# Mutating an antibody Fv against a Rhodococcus transcriptional regulator

The target was a transcriptional regulator from Rhodococcus: MSADSDLPRHPLLGLDDVVHQKTRLAILTLLGDGIEVDFSFLRSTLGLTDGNLGRHLEILATAGYIAVRKSYNGRRVLSWVRITESGRLALAAEANALRALLHPFTAPLTPGGEQHPD

The starting Fv, with heavy (HC) and light (LC) chains each numbered sequentially: VH: EVQLVESGGGLVQPGGSLRLSCAASGFIFSLYPIHWVRQAPGKGLEWVASINLEDDKIYYADSVKGRFTISADTSKNTAYLQMNSLRAEDTAVYYCARGSPSSYYRGLFPYWGQGTLVTVSS VL: DIQMTQSPSSLSASVGDRVTITCRASQSISDDLAWYQQKPGKAPKLLIYSADRLRSGVPSRFSGSRSGTDFTLTISSLQPEDFATYYCQQTRSYPLTFGQGTKVEIK

A model of the two together, with the target as the first chain:
């Protein structure tokens, strides 16, 4: 919390608390292709329990940033997660805000080092 | 942002060799399958080869088996296509493409590079 | 190998028209079909996957459908930026295979 409103401060970037949480941000980046992925892929890649992933997916779905569907492979139920248009825009807004916030502290990207063609 | 940048194309005589590179950035390289897809001038798309980095499975089109080798160097985020015994019918723009990390959609191509031209001619 | 047969090879249409392109698989591929748009000098762009699922970010005027081994890409109201060649691709088994393409020209 700022101690004094008269001091210069970084303006609030309008960061979306739903997107900014590290786990939910990671989920959205993995969905960024715009193609659905299965629950098991997300769980194993992010190292989460079923319950923890399920809770984060519920929060994202309630915000309208993802859609979840079920499908059946024999008796198995598969859960599929995709990013919505609203989620894509929210992720893009987060990325833009972070880029602006971090710009003074980032070095330019260096091309892949010294190498020779071929 | 996902980027795939191909390089290594050029003019080569029949029977010659070229190595194509696909420099990748903006994603966790080892999670995604990498593909090569080619397009002869004025023609349609032809899948050439795939590598799934997670389990090292590799697949080739029959037209290139024994002549082309797909590989990857995860420390450099780069995939390669070594093309040997080149023929005139290998003349094409070669695209590097990235699939989905889900095992159910590995054969999709949501991201493509800009392509590199390989011309096999005397 | 699974062959993909597209029709028509080309078509001309006006802005605002409804356009349909069809693709037939030589054997069952379930819903494992994708549609791509390719503009001259550019790489293809994925529009539709799993027969009827629109990739997030693709305009809603694009849609896909399946009847058995017959697949359809529909553009509900053609826009000037939709001038392109469209390809179907089966995603079920190696070798991965594409249709021969459909060139859409805007009058």
């Amino acid at each position: 919390m700022s101690a004094d409103s008269d001091l210069p401060r970084h303006p609030l970037l309008g960061l979306d608390d739903v997107v900014h949480q590290k786990t939910r941000l990671a989920i959205l980046t993995l969905l960024g292709d715009g193609i659905e992925v299965d629950f098991s892929f997300l769980r194993s890649t992010l190292g989460l329990t079923d319950g923890n992933l399920g809770r984060h997916l519920e929060i994202l779905a309630t915000a309208g940033y993802i859609a979840v569907r079920k499908s059946y492979n024999g008796r198995r139920v598969l859960s599929w997660v995709r990013i919505t248009e609203s989620g894509r825009l929210a992720l893009a807004a987060e990325a833009n805000a972070l880029r602006a916030l971090l710009h003074p502290f980032t070095a330019p990207l260096t091309p892949g080092g010294e190498q020779h063609p071929d | 942002e996902v980027q795939l940048v191909e390089s290594g194309g050029g003019l080569v005589q029949p029977g010659g060799s070229l190595r194509l590179s696909c420099a990748a950035s903006g994603f966790i390289f080892s999670l995604y399958p990498i593909h090569w897809v080619r397009q002869a001038p004025g023609k349609g798309l032809e899948w050439v080869a795939s590598i799934n980095l997670e389990d090292d499975k590799i697949y080739y089109a029959d037209s290139v088996k024994g002549r082309f080798t797909i590989s990857a160097d995860t420390s450099k985020n780069t995939a390669y296509l070594q093309m040997n015994s080149l023929r005139a019918e290998d003349t094409a723009v070669y695209y590097c493409a990235r699939g989905s990390p889900s095992s159910y959609y590995r054969g999709l191509f949501p991201y493509w590079g800009q392509g590199t031209l390989v011309t096999v001619s005397s | 190998d699974i062959q993909m047969t597209q029709s028509p090879s080309s078509l001309s249409a006006s802005v605002g028209d409804r356009v349909t392109i069809t693709c037939r698989a030589s054997q069952s591929i379930s819903d494992d079909l994708a549609w791509y748009q390719q503009k001259p000098g550019k790489a293809p762009k994925l529009l539709i996957y799993s027969a009827d699922r629109l990739r997030s970010g693709v305009p809603s005027r694009f849609s896909g459908s399946r009847s058995g081994t017959d697949f359809t890409l529909t553009i509900s109201s053609l826009q000037p930026e939709d001038f392109a060649t469209y390809y179907c691709q089966q995603t079920r088994s190696y070798p991965l295979t594409f249709g021969q393409g459909t060139k859409v020209e805007i009058k």

Every structure and outcome here was predicted by computation, and none was tested at the bench.

## LC Y49S

The LC Y49S variant showed greatly reduced predicted binding compared with the starting design, our template. This framework tyrosine had rested against target I35 and E36 and hydrogen-bonded to the E36 backbone. With serine, the complex could not be modelled reliably, perhaps because such a short side chain could not span the gap.

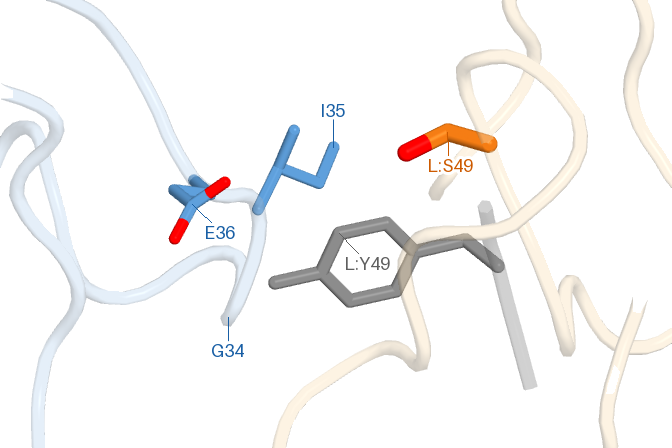
LC Y49S, with the old side chain in gray, the new one in orange, and target G34, I35 and E36 in blue. In every panel, a dashed line is a polar contact in that particular model; the discussion ignores those that don't recur across predictions.

## HC S102L

HC S102L, in CDR-H3, probably made no difference to predicted binding, so the template stayed. Serine had touched target V37 and hydrogen-bonded to target D38. Leucine kept V37 and reached target F41, but gave up the bond, while HC Y104 formed its own to D38. The gains and losses may simply have cancelled.

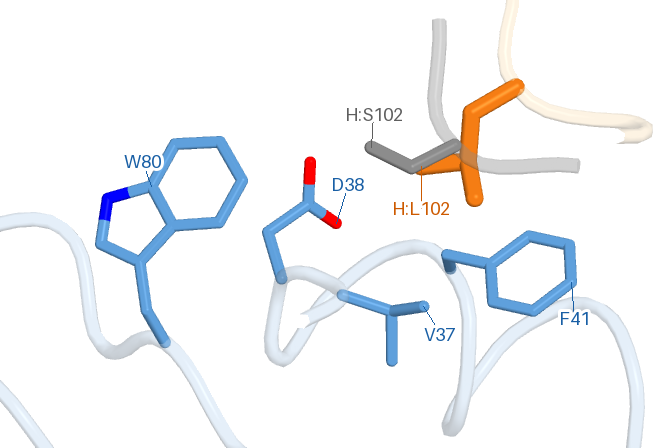
HC S102L beside target V37, D38, F41 and W80.

## LC R55P

When LC R55P was made in CDR-L2, predicted binding went down sharply. Arginine had hydrogen-bonded to the backbone of target D33 and leaned on target G34. The candidate had no dependable placement on the target. Proline cannot donate that bond and also restricts the backbone, and either could have mattered.

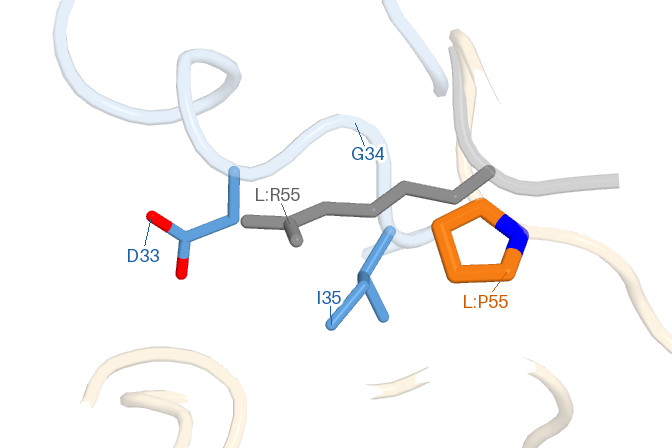
LC R55P with target D33, G34 and I35.

## LC Y49V

Back in the framework, the LC Y49V variant showed much weaker predicted binding, with no trustworthy bound structure. Valine is hydrophobic, which in principle suits target I35. But it presumably lacked the tyrosine's reach, and it had no hydroxyl for the backbone of target E36.

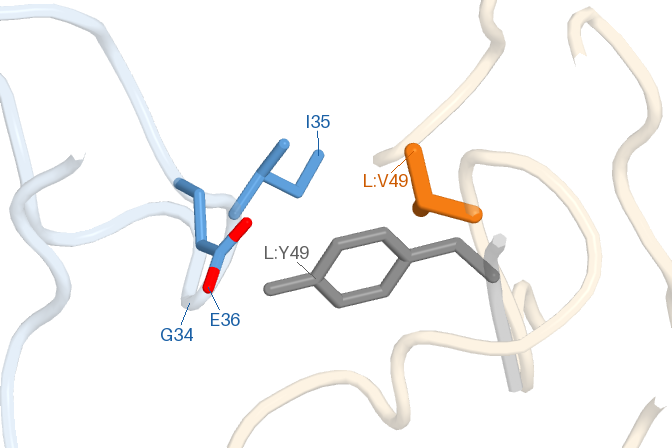
LC Y49V near target G34, I35 and E36.

## LC Y49L

LC Y49L probably impaired binding, and the predicted loss was large. Leucine comes closer to tyrosine in size, yet the modelled complex was again uncertain. Taken together, these candidates suggested that target I35 and E36 called for a flat ring with a polar tip, and that greasy bulk alone would not do.

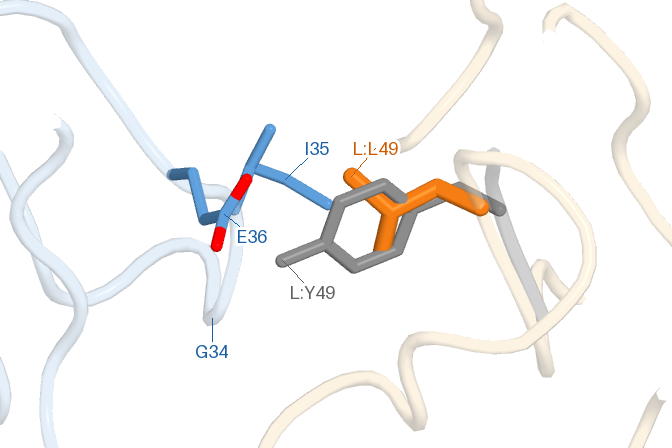
LC Y49L alongside target G34, I35 and E36.

## HC L31I

With HC L31I in CDR-H1, predicted binding stayed about where it was, and the mutation was not kept. Leucine had touched target T45, whereas isoleucine touched target F41. One hydrophobic contact apparently stood in for another.

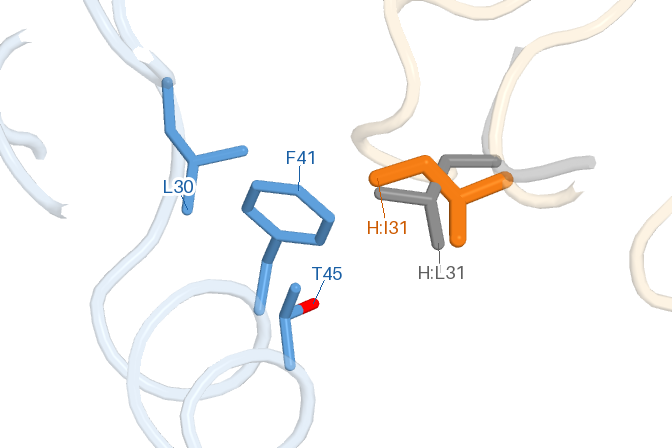
HC L31I with target L30, F41 and T45.

## LC R53D

The LC R53D variant showed sharply reduced binding in the model. Consider the charges around this CDR-L2 position. Arginine had formed a salt bridge with target E36 while lying against the like-charged target R69. Aspartate removed that positive pairing, but lost the bridge and put a negative charge beside E36. HC contacts with target V37 and L78 went too. Complementing E36 seemed to matter more than avoiding R69.

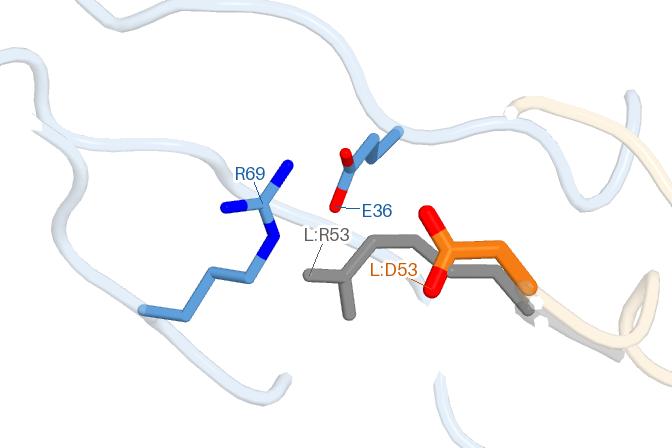
LC R53D with target E36 and R69.

## HC L108F

HC L108F, in CDR-H3, probably impaired binding, according to the prediction. Both side chains lay against target I35, so the differences were elsewhere. HC Y111 gained a hydrogen bond to target D33, but HC S102 and Y105 lost theirs to target D38 and E36, and HC Y104 left target L78. The larger ring may have nudged the loop out of place.

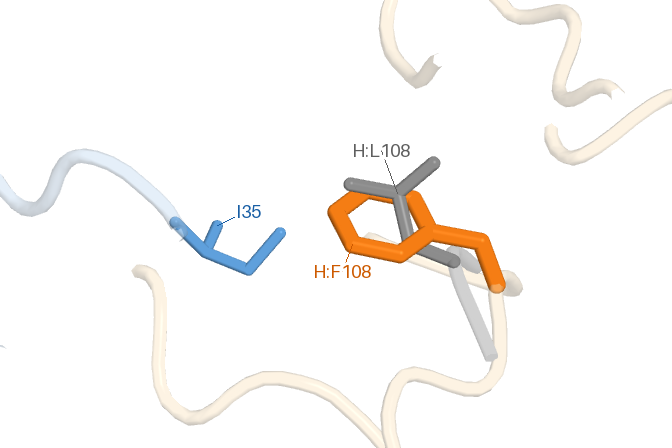
HC L108F next to target I35.

## LC S56G

When LC S56G was made in CDR-L2, expected binding fell steeply. Serine had touched target G34 and I83, with a backbone-to-backbone hydrogen bond to G34 and a bond to the I83 backbone. Glycine gave no reliable complex to inspect. Removing the side chain may have cost packing and loosened the loop.

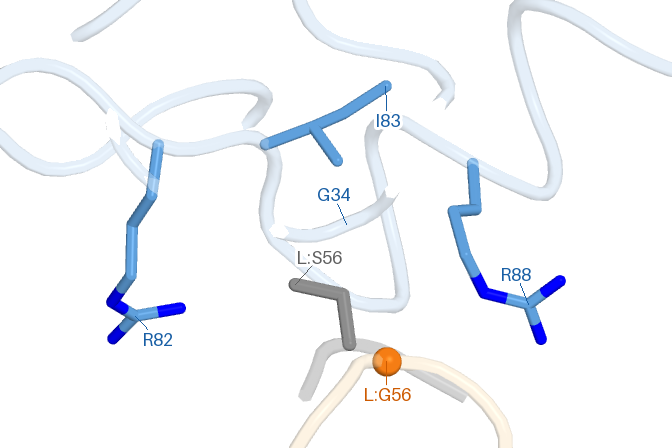
LC S56G, laid onto the earlier design's pose, with target G34, R82, I83 and R88.

## HC S102T

The HC S102T variant showed improved predicted binding and became the template. Threonine kept target V37, added target F41 and lost serine's hydrogen bond to target D38. Meanwhile HC Y104, Y105 and Y111 gained bonds to the target backbone at D38, E36 and G32, although other contacts with target E36 and L78 disappeared.

Now, leucine had made similar contacts without any benefit, so F41 alone could not explain this. Threonine's compact, branched shape may have settled CDR-H3 more favorably.

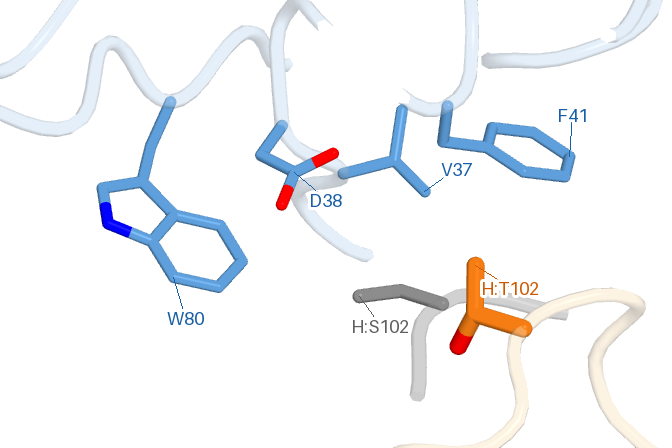
HC S102T among target V37, D38, F41 and W80.

## HC P101S

Next door, HC P101S probably weakened predicted binding relative to the new template. Proline had sat against the ring of target F41, which serine only grazed. A small polar group is a poor partner for an aromatic face, and the loop may also have missed proline's stiffness.

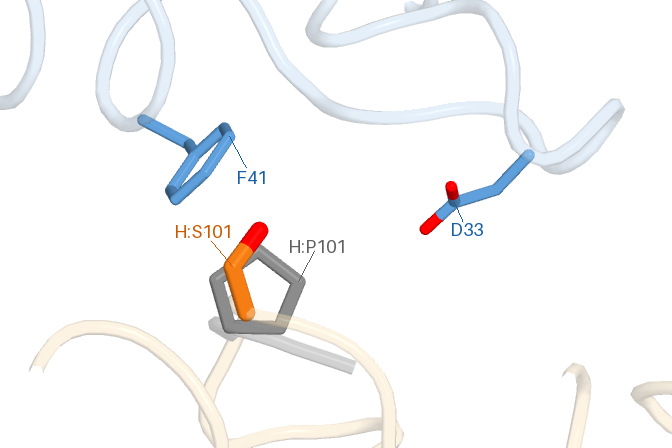
HC P101S with target D33 and F41.

## LC Y49S revisited

When LC Y49S was made in the template carrying HC T102, predicted binding again dropped a long way. This time we had contacts to examine. Serine scarcely reached target I35, and the tyrosine's packing and backbone bond at target E36 were gone. LC R53 gained packing against E36, evidently too little to compensate.

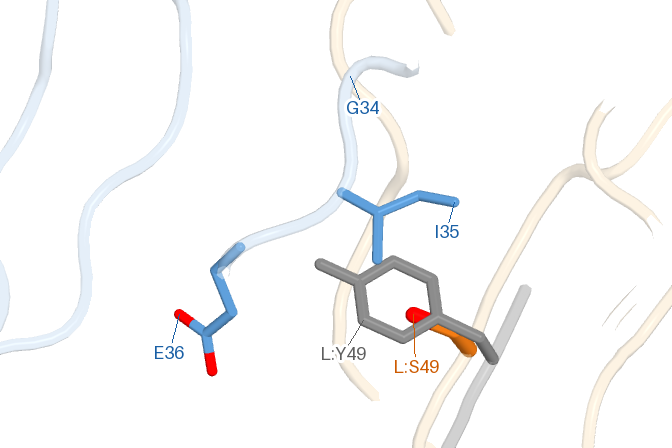
LC Y49S beside target G34, I35 and E36.

## LC S56L

The LC S56L variant showed stronger predicted binding, and the mutation joined HC S102T in the template. Leucine preserved the packing and backbone-to-backbone bond with target G34. It gave up serine's bond to the backbone of target I83, but spread across target I83, T84, E85 and R88. Remember that even charged residues have hydrocarbon stretches for a leucine to lie on.

The HC contacts shifted as well: T102 gained a bond to target D38, while the tyrosines' recently acquired backbone bonds were lost. Set beside glycine, this candidate suggested that LC position 56 rewarded side-chain surface.

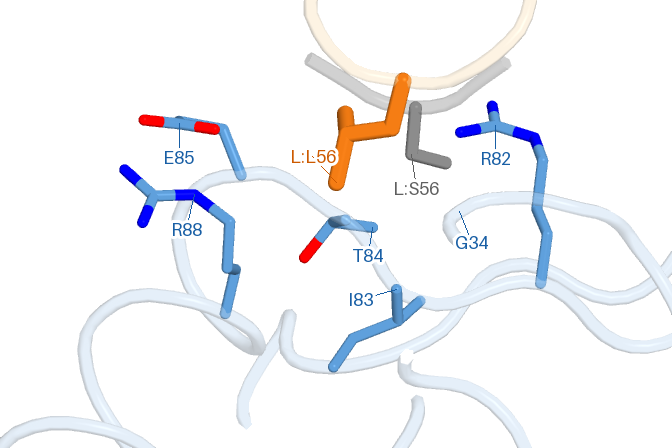
LC S56L with target G34, I83, T84, E85 and R88.

## HC T102R

HC T102R probably improved binding further, by the model's estimate, and arginine replaced threonine in the template. Threonine had contacted target V37 and F41 and hydrogen-bonded to target D38. Arginine stayed on F41 and extended to target T45, touching it and hydrogen-bonding to it. HC Y104 took over V37 and bonded to D38, while HC L31 left T45 and HC Y105 lost packing on target E36 and W80.

No new salt bridge appeared, so the likely advantage was a long stem with a polar tip, together with the rearranged neighbors.

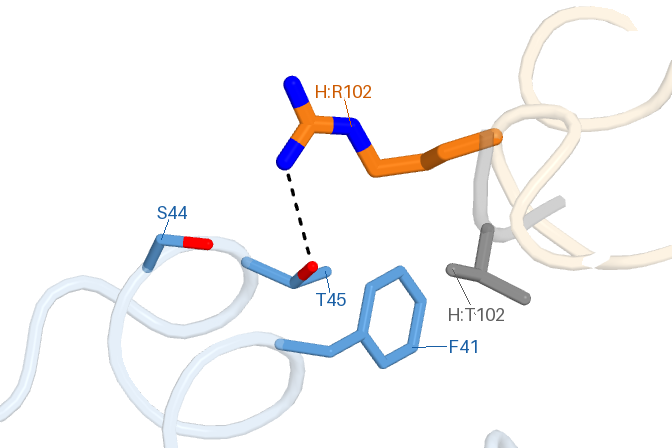
HC T102R, with the old binder laid onto the new pose, near target F41, S44 and T45.

## HC Y104G

With HC Y104G, predicted binding went far down, and the template was retained. This CDR-H3 tyrosine had nestled among target V37, D38, F41 and W80, hydrogen-bonding to the side chain and backbone of D38. Glycine made no lasting contact, and HC R102 lost its hold on target F41 and T45. The ring therefore seemed both to grip the target and to brace the loop.

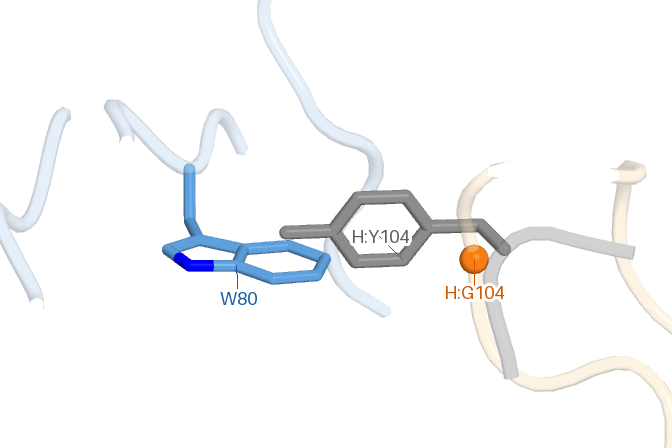
HC Y104G, with the old binder laid onto the new pose, near target W80.

## HC S102R and LC S56L together

The best design overall carried HC S102R, reached by way of threonine, and LC S56L. It was predicted to bind far better than the starting Fv, with a confidently modelled interface.

Its sequence was: VH: EVQLVESGGGLVQPGGSLRLSCAASGFIFSLYPIHWVRQAPGKGLEWVASINLEDDKIYYADSVKGRFTISADTSKNTAYLQMNSLRAEDTAVYYCARGSPRSYYRGLFPYWGQGTLVTVSS VL: DIQMTQSPSSLSASVGDRVTITCRASQSISDDLAWYQQKPGKAPKLLIYSADRLRLGVPSRFSGSRSGTDFTLTISSLQPEDFATYYCQQTRSYPLTFGQGTKVEIK

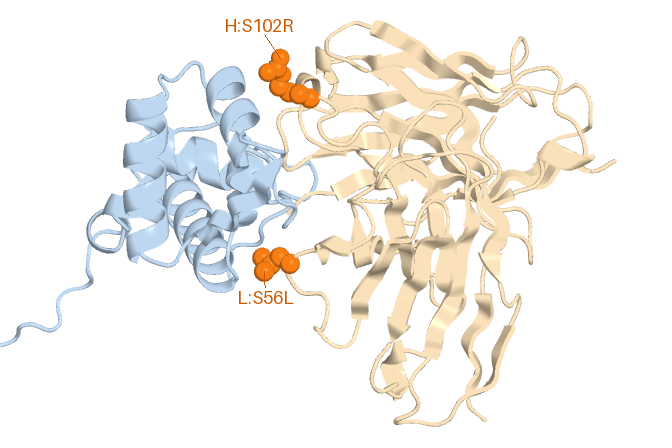
The whole final complex, with the target in pale blue, the binder in pale orange, and HC R102 and LC L56 as orange spheres.

So what did this target want? Along its loop from D33 to D38, the predictions favored hydrogen bonds to the backbone, supplied by LC Y49, R55 and L56 and by HC Y104 and Y105. Target I35 was surrounded by the hydrophobic surfaces of LC L46 and Y49 and HC Y105 and P110. The acidic target D33 and E36 were met by positive partners, HC R98 and LC R53.

Around target F41, the predictions favored proline at HC 101, tyrosine at HC 104, and a long hydrogen-bonding side chain at HC 102 that could reach target T45. Toward target I83 and R88, they favored leucine's nonpolar surface at LC 56.

They argued against serine or aliphatic replacements at LC 49, negative charge at LC 53, proline at LC 55, serine at HC 101, an aromatic ring at HC 108, and glycine at either LC 56 or HC 104.